# Side-chain recognition between a nanobody and an N-acetyltransferase domain-containing protein

Target, an N-acetyltransferase domain-containing protein: MSGPQARVRVREMTLADCDRVSLIRVRGWQSAYRGLMPQPYLDAMDPAADAERRRSLFARPPEGRVNLVAEDEGGEVVGWACHGPYRDGEARTADAELYALYVDAARFGAGIGRALAGESVRRCRAAGHARMLLWVLKGNVRARRFYDRAGFRPDGAEEPFEVDGVAVPEVRYARPLQG

Starting binder, a 126-residue nanobody: EVQLVESGGGLVQPGGSLRLSCAASGRTSSAYFMAWYRQAPGKGRELVAGIVSKGAIHYADSVKGRFTISRDNAKNTLYLQMNSLRPEDTAVYYCVARFYNNDYYDPDDRGYYDYWGQGTLVTVSS

Backbone model:
Amino acid sequence: MSGPQARVRVREMTLADCDRVSLIRVRGWQSAYRGLMPQPYLDAMDPAADAERRRSLFARPPEGRVNLVAEDEGGEVVGWACHGPYRDGEARTADAELYALYVDAARFGAGIGRALAGESVRRCRAAGHARMLLWVLKGNVRARRFYDRAGFRPDGAEEPFEVDGVAVPEVRYARPLQG
Amino acid sequence: EVQLVESGGGLVQPGGSLRLSCAASGRTSSAYFMAWYRQAPGKGRELVAGIVSKGAIHYADSVKGRFTISRDNAKNTLYLQMNSLRPEDTAVYYCVARFYNNDYYDPDDRGYYDYWGQGTLVTVSS
Repeated sequence: MSGPQARVRVREMTLADCDRVSLIRVRGWQSAYRGLMPQPYLDAMDPAADAERRRSLFARPPEGRVNLVAEDEGGEVVGWACHGPYRDGEARTADAELYALYVDAARFGAGIGRALAGESVRRCRAAGHARMLLWVLKGNVRARRFYDRAGFRPDGAEEPFEVDGVAVPEVRYARPLQG
Repeated sequence: EVQLVESGGGLVQPGGSLRLSCAASGRTSSAYFMAWYRQAPGKGRELVAGIVSKGAIHYADSVKGRFTISRDNAKNTLYLQMNSLRPEDTAVYYCVARFYNNDYYDPDDRGYYDYWGQGTLVTVSS
């Protein structure tokens, strides 16, 4: 238990959260990935369109996927995280993956990201996963520092993904969950 | 359906060169990512080089300046030119075609599937 931080409650996401989660996600992308991804792609992101995608995913969730939200004391959602089984292509392994973690930018430094990541880690450990893995943009220094402090370490894996014809590199971080 | 067949592996001395080929059949023109992976004994699979759908190229740090990936779309073939080979390059090399489950990439929703070749062995030893 570290020093003072914002009081938040982490709970499972509901369908009613989709609009707020999408706003947090879109703004998180536009803030965190400026200079790391094509600017026209970031500028074109639309929270309403993203919310429709979130609702669709919520109606037909992939097996093992868990969405968590952080609520402030007033009941407003201020962060979102999503985790599930690690997918090596079509194969599943004994590992878990943190698919997404975004916090309302106005609330950075208040411990919301730590609360979300901590709950994801706790659930994945309880489910018996050997490790928790995640992919983070190679150039995203803030996120990489956050994950380092959360007990993750880069494991040497690097893969690009494509956005509007640009190869954007990601690096993998890993954290053991057992022992 | 996509089938990938690698060739060109073999035994080579340190400092030597090899050219790997991956003959593809089926619809690889819509693949988001065509790549070479390798797996050394006792280690996990690792990306060596890849070409994203619009042609941008990514290399692993360990092979930059030594390896060159290229693609001949008319022959539906992916190549890996490997120069200045080192013993640590010893591995089974795999050709991979990656497709995303939706019409766009979303790293927060990593729905993809890969087709893998059978692999070709490269051994670098004196």

The target site has two chemically different parts. An acidic strand, Glu158 to Glu162, carries the nonpolar Pro160 and Phe161 and meets the binder's CDR2 loop and neighbouring residues. A basic region, including target Arg25, Arg53, Arg54 and Arg65, faces CDR3, which also reaches the target loop from Arg87 to Glu90.

Residues are numbered sequentially along each chain, without an antibody numbering scheme. All structures and binding outcomes are computed, and none has been checked by experiment. Each mutant is built on and compared with the running best, initially the starting binder.

## 1. p.Ser53Tyr

The binder is altered by p.Ser53Tyr, and its predicted grip on the target loosens. In CDR2, Ser53 hydrogen-bonds to target Glu162 through both backbone and side chain. The mutant cannot be placed reliably on the target, so any explanation is tentative: tyrosine may hold its hydroxyl too far out to replace serine's.

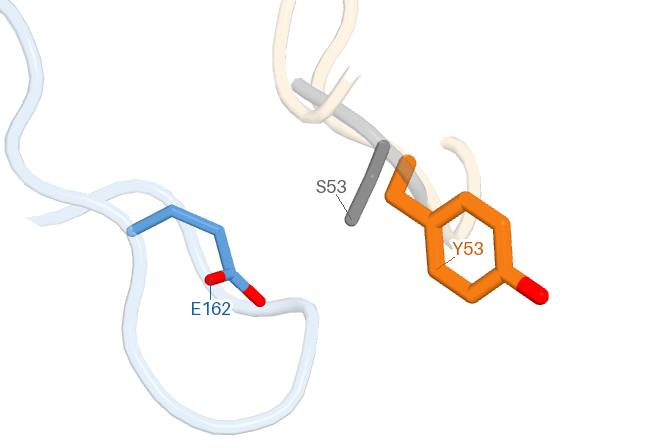
The p.Ser53Tyr edit beside target Glu162, with the old side chain gray, the new one orange and the target blue. Only one of the repeated predictions is pictured each time, with dashes for its possible hydrogen bonds; the text counts only contacts that most of the models share.

## 2. p.Lys54Tyr

In the p.Lys54Tyr mutant, modelled binding is far weaker than in the running best. Binder Lys54 lies against target Glu162 and Gly165, with its backbone hydrogen-bonded to the glutamate. The mutant's binding geometry is uncertain, but this CDR2 turn may accommodate a bulky ring poorly.

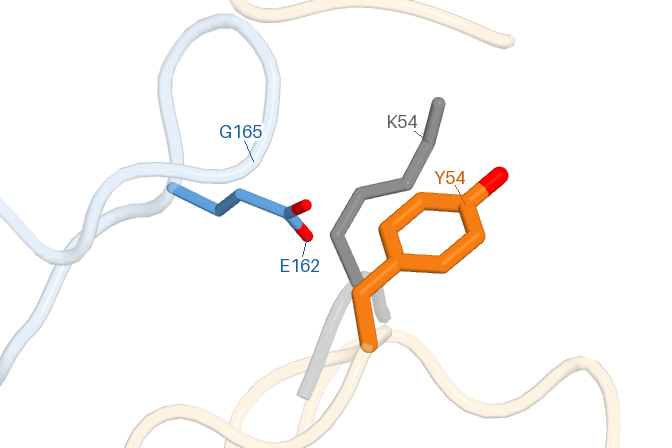
The p.Lys54Tyr edit beside target Glu162 and Gly165.

## 3. p.Tyr112Asn

For p.Tyr112Asn, predicted affinity falls relative to the running best. Tyr112 in CDR3 rests on target Gly89, where the absence of a side chain exposes the backbone. No dependable model of the new complex emerges, though asparagine plausibly covers that surface less well than a ring.

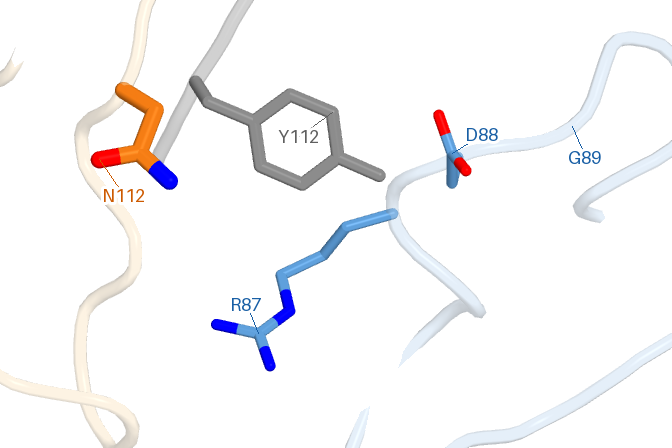
The p.Tyr112Asn edit near target Arg87, Asp88 and Gly89.

## 4. p.Tyr105Arg

The p.Tyr105Arg edit is expected to impair binding. Tyr105 in CDR3 contacts target Phe161 and hydrogen-bonds to target Glu170. Where the arginine settles is unresolved, but added positive charge may be unwelcome near the target's own arginines.

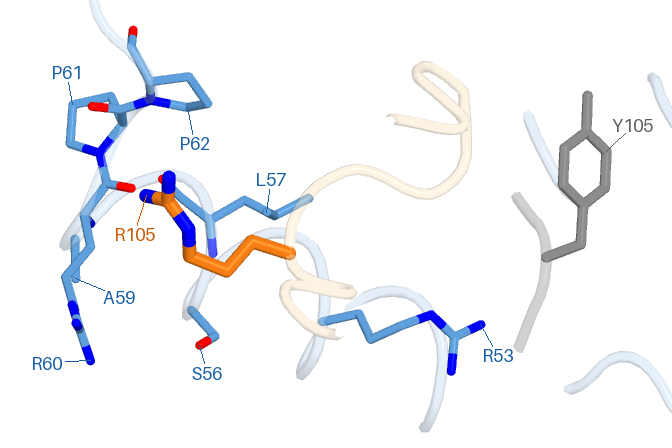
The p.Tyr105Arg mutant laid onto the earlier pose, near target Arg53, Leu57 and Arg60.

## 5. p.Val52Leu

With p.Val52Leu in place, the binder is predicted to bind far better. Val52 in CDR2 touches target Glu162 and Ala167; leucine keeps both and extends to target Pro160 and Phe161. Its extra reach probably buries more of the strand's nonpolar surface. This mutant becomes the running best.

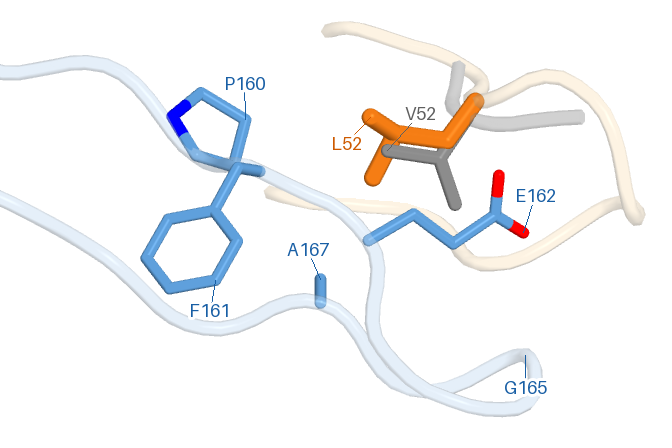
The p.Val52Leu edit among target Pro160, Phe161, Glu162 and Ala167.

## 6. p.Phe33Met + p.Lys54Gly + p.Tyr113Thr

The binder receives p.Phe33Met + p.Lys54Gly + p.Tyr113Thr, and its modelled grip tightens. Met33 in CDR1 keeps the contact with target Pro160, while Thr113 in CDR3 settles against target Glu90, which tyrosine only grazes.

Binder Gly54 gives up lysine's packing but retains the backbone hydrogen bond to target Glu162. Binder Gly55 gains such a bond as Ser53 loses one, and binder Tyr32 and Leu52 shed some packing. Glycine may let the turn refit around the glutamate, although no edit can be credited separately. All three are carried forward.

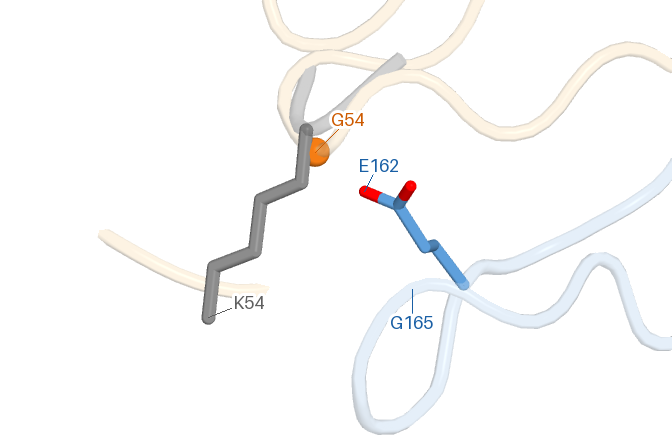
The p.Lys54Gly edit beside target Glu162 and Gly165.

## 7. p.His58Phe + p.Tyr105Thr

In the p.His58Phe + p.Tyr105Thr mutant, computed binding is about as strong as in the running best. Phe58 in CDR2 still covers target Glu158 and Pro160 but lacks histidine's hydrogen bond to the glutamate. Binder Thr105 loses touch with target Phe161. New contacts, including a backbone hydrogen bond from binder Arg110 to target Arg87, may compensate. Neither edit is kept.

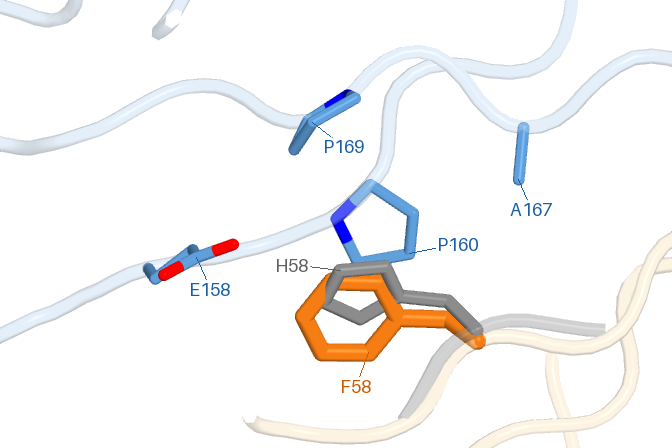
The p.His58Phe edit near target Glu158, Pro160 and Pro169.

## 8. p.Gly55Asn + p.Tyr112Asn

For p.Gly55Asn + p.Tyr112Asn, predicted affinity drops. Binder Asn55 only brushes target Glu162, losing glycine's backbone hydrogen bond. Binder Asn112 forfeits tyrosine's packing and hydrogen bonds at target Gly89 and Glu90. Mutant 3 suggests that the edit at 112 is costly by itself, leaving the share of position 55 unknown.

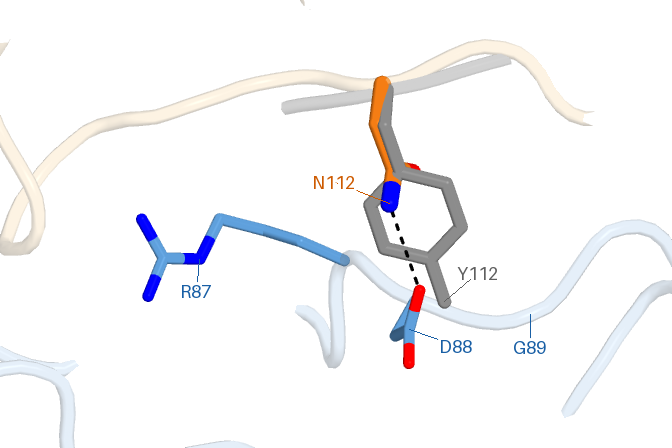
The p.Tyr112Asn edit alongside target Arg87, Asp88 and Gly89.

## 9. p.Asp109Gly + p.Thr113Ile

The pair p.Asp109Gly + p.Thr113Ile is expected to make little difference to binding. In CDR3, Gly109 loses aspartate's salt bridge to target Arg65, while Ile113 preserves contact with target Glu90. Binder Asp108 now pairs with target Arg54 and Arg65, so a neighbouring carboxylate may cover for the missing one. The running best is unchanged.

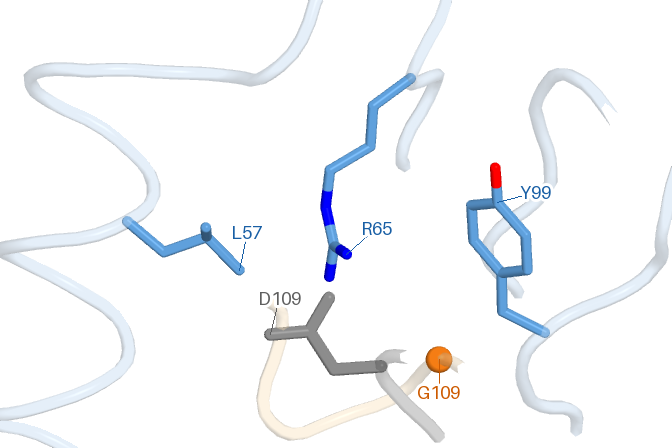
The p.Asp109Gly edit near target Leu57, Arg65 and Tyr99.

## 10. p.Phe99Val + p.Asp109Tyr

With p.Phe99Val + p.Asp109Tyr in place, predicted binding stays about the same. Binder position 99 in CDR3 makes no lasting target contact in either form. Binder Tyr109 exchanges the salt bridge to target Arg65 for packing against target Arg87 and Tyr99, apparently an even trade. Both edits are set aside.

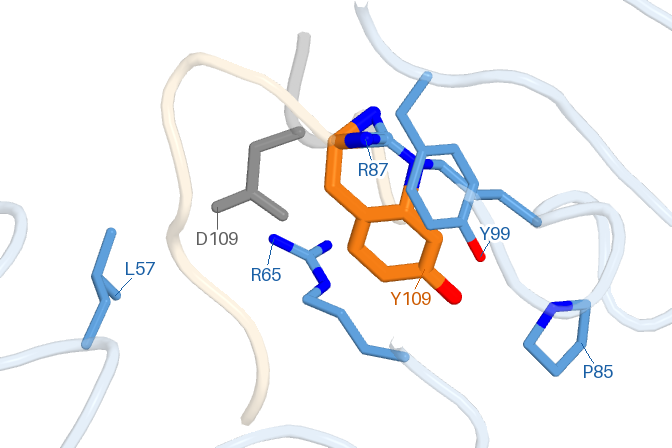
The p.Asp109Tyr edit among target Arg65, Arg87 and Tyr99.

## 11. p.Tyr32Leu + p.Ile57Met + p.Asp108Tyr

The binder is altered by p.Tyr32Leu + p.Ile57Met + p.Asp108Tyr, and its computed grip loosens. Leu32 in CDR1 cannot reproduce tyrosine's hydrogen bond to the backbone of target Glu162, and position 57 in CDR2 remains peripheral. Tyr108 in CDR3 merely skims target Tyr99, whereas aspartate forms a salt bridge to target Arg25 and a hydrogen bond to target Tyr102. Unreplaced polar contacts at either 32 or 108 could explain the decline.

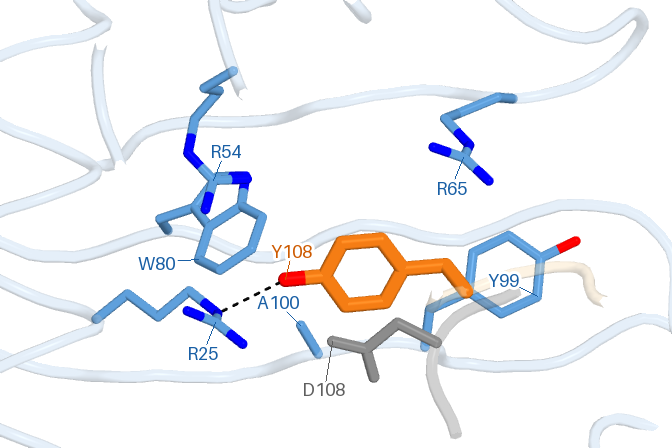
The p.Asp108Tyr edit near target Arg25, Arg54 and Tyr99, with the old binder laid onto the new pose.

## 12. p.Asp109Ala

In the p.Asp109Ala mutant, modelled binding roughly matches the running best. The salt bridge to target Arg65 disappears, alanine meets target Tyr99, and binder Asp108 picks up target Arg54 and Trp80. This single edit indicates that the charge at binder position 109 is dispensable. It is not carried forward.

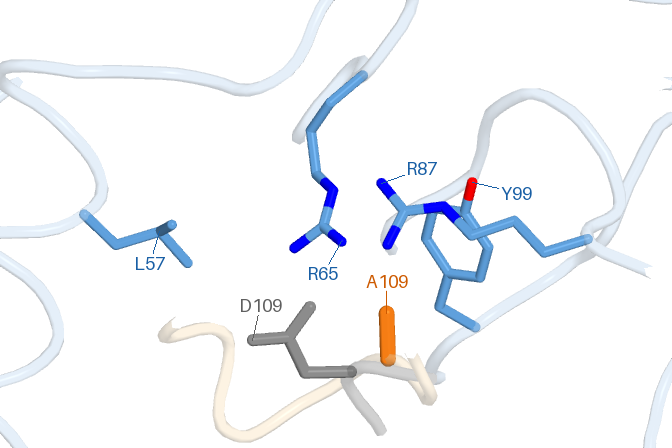
The p.Asp109Ala edit near target Arg65, Arg87 and Tyr99.

## 13. p.His58Tyr + p.Asp109Tyr

For p.His58Tyr + p.Asp109Tyr, predicted affinity rises. Binder Tyr58, like histidine, hydrogen-bonds to target Glu158 and lies over target Pro160, and a like-charge approach between binder Asp61 and target Glu158 disappears. Binder Tyr109 leaves target Arg65 for Arg87 and Tyr99, while binder Tyr104 and Tyr105 engage target Leu57 and Arg53, respectively.

The level result with Tyr109 in mutant 10 points toward Tyr58 or the combination, but neither edit is tested alone. Both enter the running best.

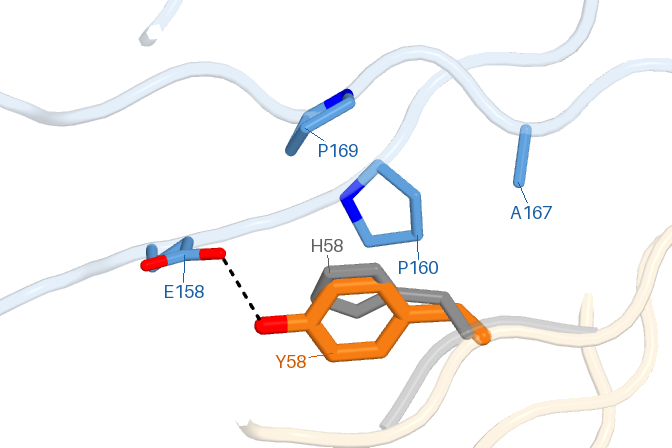
The p.His58Tyr edit near target Glu158, Pro160 and Pro169.

## 14. p.Tyr32Thr + p.Leu52Ile

The pair p.Tyr32Thr + p.Leu52Ile is expected to impair binding severely. Binder Thr32 loses the hydrogen bond to target Glu162, and binder Ile52 touches target Ala167 in place of Phe161. The backbone of binder residues 54 to 56 also releases target Glu162. Isoleucine, like valine, branches close to the backbone and may fit this turn poorly, though the edit at 32 could contribute too.

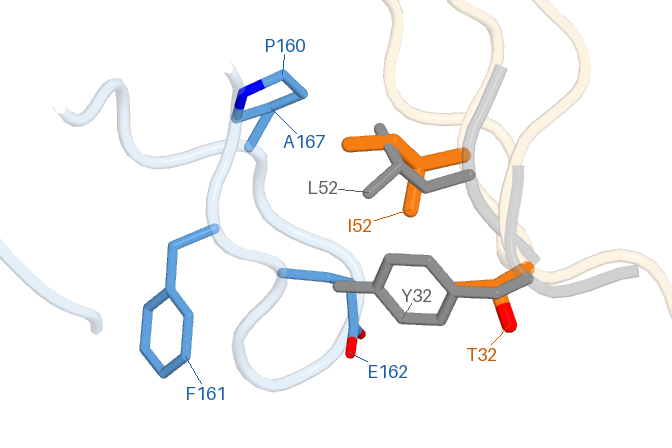
The p.Leu52Ile and p.Tyr32Thr edits around target Pro160, Phe161, Glu162 and Ala167.

## 15. p.Ala56Leu + p.Tyr58His + p.Pro107Glu

With p.Ala56Leu + p.Tyr58His + p.Pro107Glu in place, the binder is predicted to bind far worse. It shifts on the target, and Glu107 in CDR3 replaces proline's backbone bond to target Arg25 with a salt bridge, adding hydrogen bonds to target Trp29 and Tyr102. However, binder Leu56 and Gly55 lose their backbone bonds to target Glu162, and binder His58 makes no hydrogen bond to target Glu158. The losses along the strand appear to outweigh the gains in CDR3.

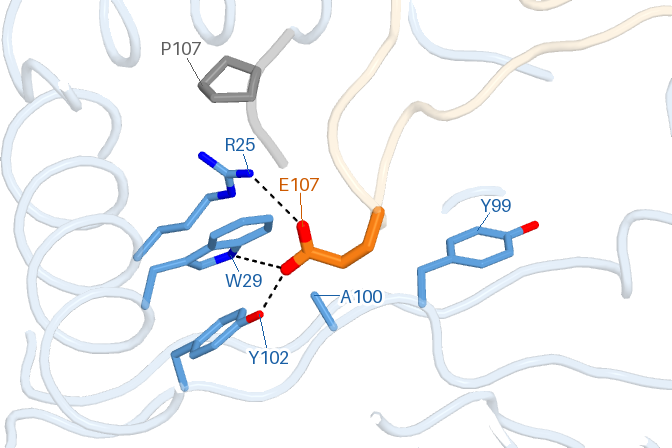
The p.Pro107Glu edit near target Arg25, Trp29 and Tyr102, with the old binder laid onto the new pose.

## 16. p.Asp108Arg

The binder receives p.Asp108Arg, and its predicted grip stays much as it was. Aspartate's salt bridges to target Arg25 and Arg54 are lost, but the binder repositions. Arginine pairs with target Glu170 and lies against target Trp29, Leu137 and Phe161, while binder Asp106 takes over target Arg25. This change of partners probably absorbs the charge reversal. The running best keeps Asp108.

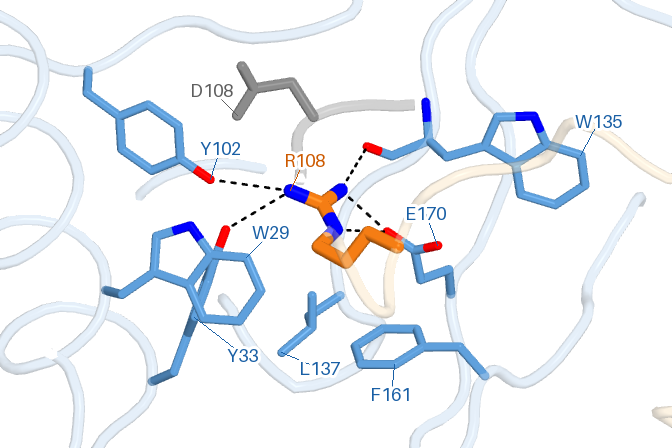
The p.Asp108Arg edit among target Trp29, Phe161 and Glu170, with the old binder laid onto the new pose.

## 17. p.Tyr104Asp

In the p.Tyr104Asp mutant, computed binding is about as strong as in the running best. Tyr104 in CDR3 leans on target Leu57 and Pro62, whereas aspartate finds no stable partner. The contacts do not clearly explain why this loss is tolerated. The edit is not kept.

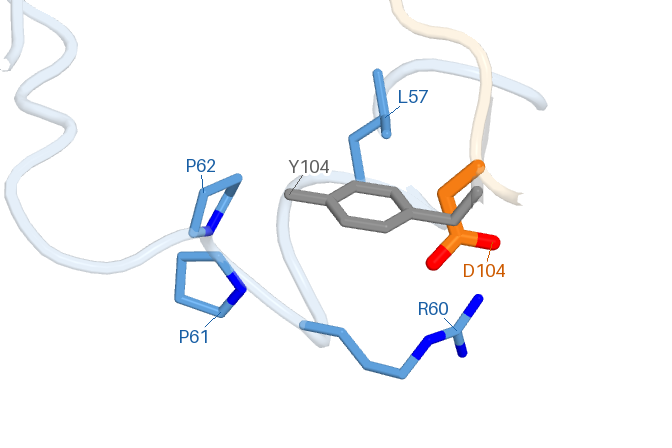
The p.Tyr104Asp edit near target Leu57, Arg60 and Pro62.

## 18. p.Tyr32Phe + p.Gly54Leu + p.Tyr109Leu

For p.Tyr32Phe + p.Gly54Leu + p.Tyr109Leu, predicted affinity falls. Binder Phe32 lacks the hydroxyl that bonds to target Glu162. Binder Leu54 keeps its backbone bond and adds packing against target Glu162, Asp164 and Gly165. Binder Leu109 leaves target Arg87 and Tyr99 for Leu57, and binder Tyr105 releases target Arg53. The new packing seemingly fails to repay these losses, which cannot be assigned to one edit.

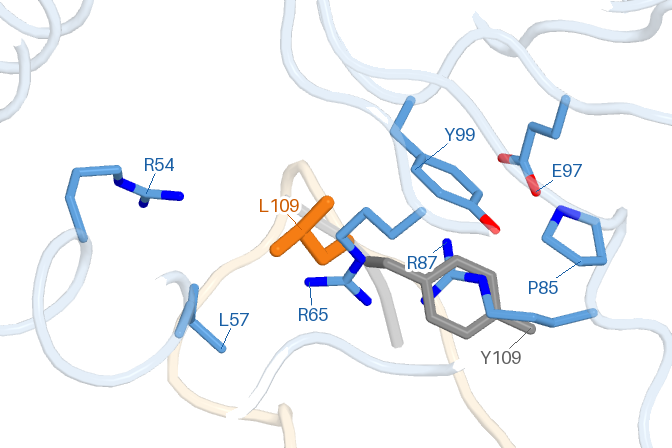
The p.Tyr109Leu edit among target Leu57, Arg87 and Tyr99.

## The resulting design

Mutant 13 is the overall best and is predicted to bind far better than the start. It carries p.Phe33Met + p.Val52Leu + p.Lys54Gly + p.His58Tyr + p.Asp109Tyr + p.Tyr113Thr.

Final sequence: EVQLVESGGGLVQPGGSLRLSCAASGRTSSAYMMAWYRQAPGKGRELVAGILSGGAIYYADSVKGRFTISRDNAKNTLYLQMNSLRPEDTAVYYCVARFYNNDYYDPDYRGYTDYWGQGTLVTVSS

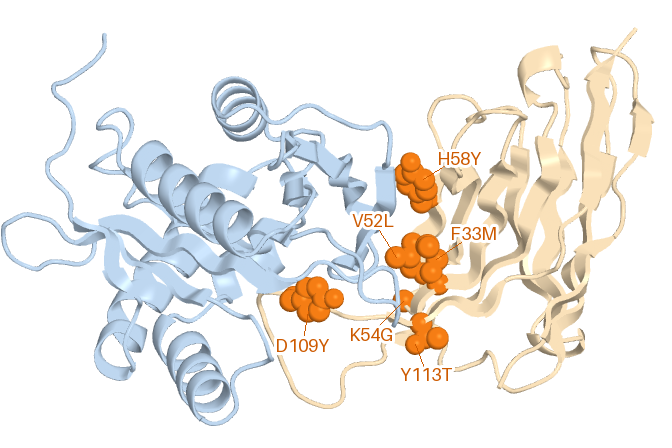
The whole final complex, with the target pale blue, the binder pale orange and side chains that differ from the start as orange spheres.

## What this target wants from a binder

The predictions favor a close fit to the target strand from Glu158 to Glu162. Leucine at binder position 52 has the clearest support, reaching target Phe161 where valine and isoleucine do not. Small residues at binder positions 53 to 56 appear to let the backbone gather around target Glu162. Tyrosines at binder positions 32 and 58 supply flanking hydrogen bonds, although their evidence comes from combined edits.

In CDR3, the predictions favor tyrosine at 112, against target Gly89. Binder position 109 accepts several side chains, with tyrosine in the best design, and 104 tolerates aspartate. Binder position 108 accepts either charge when it finds a partner.

The models argue against bulky residues in the CDR2 turn, β-branching at binder position 52, arginine at 105 and asparagine at 112. They also disfavor new CDR3 contacts that come with the loss of hydrogen bonds to target Glu162.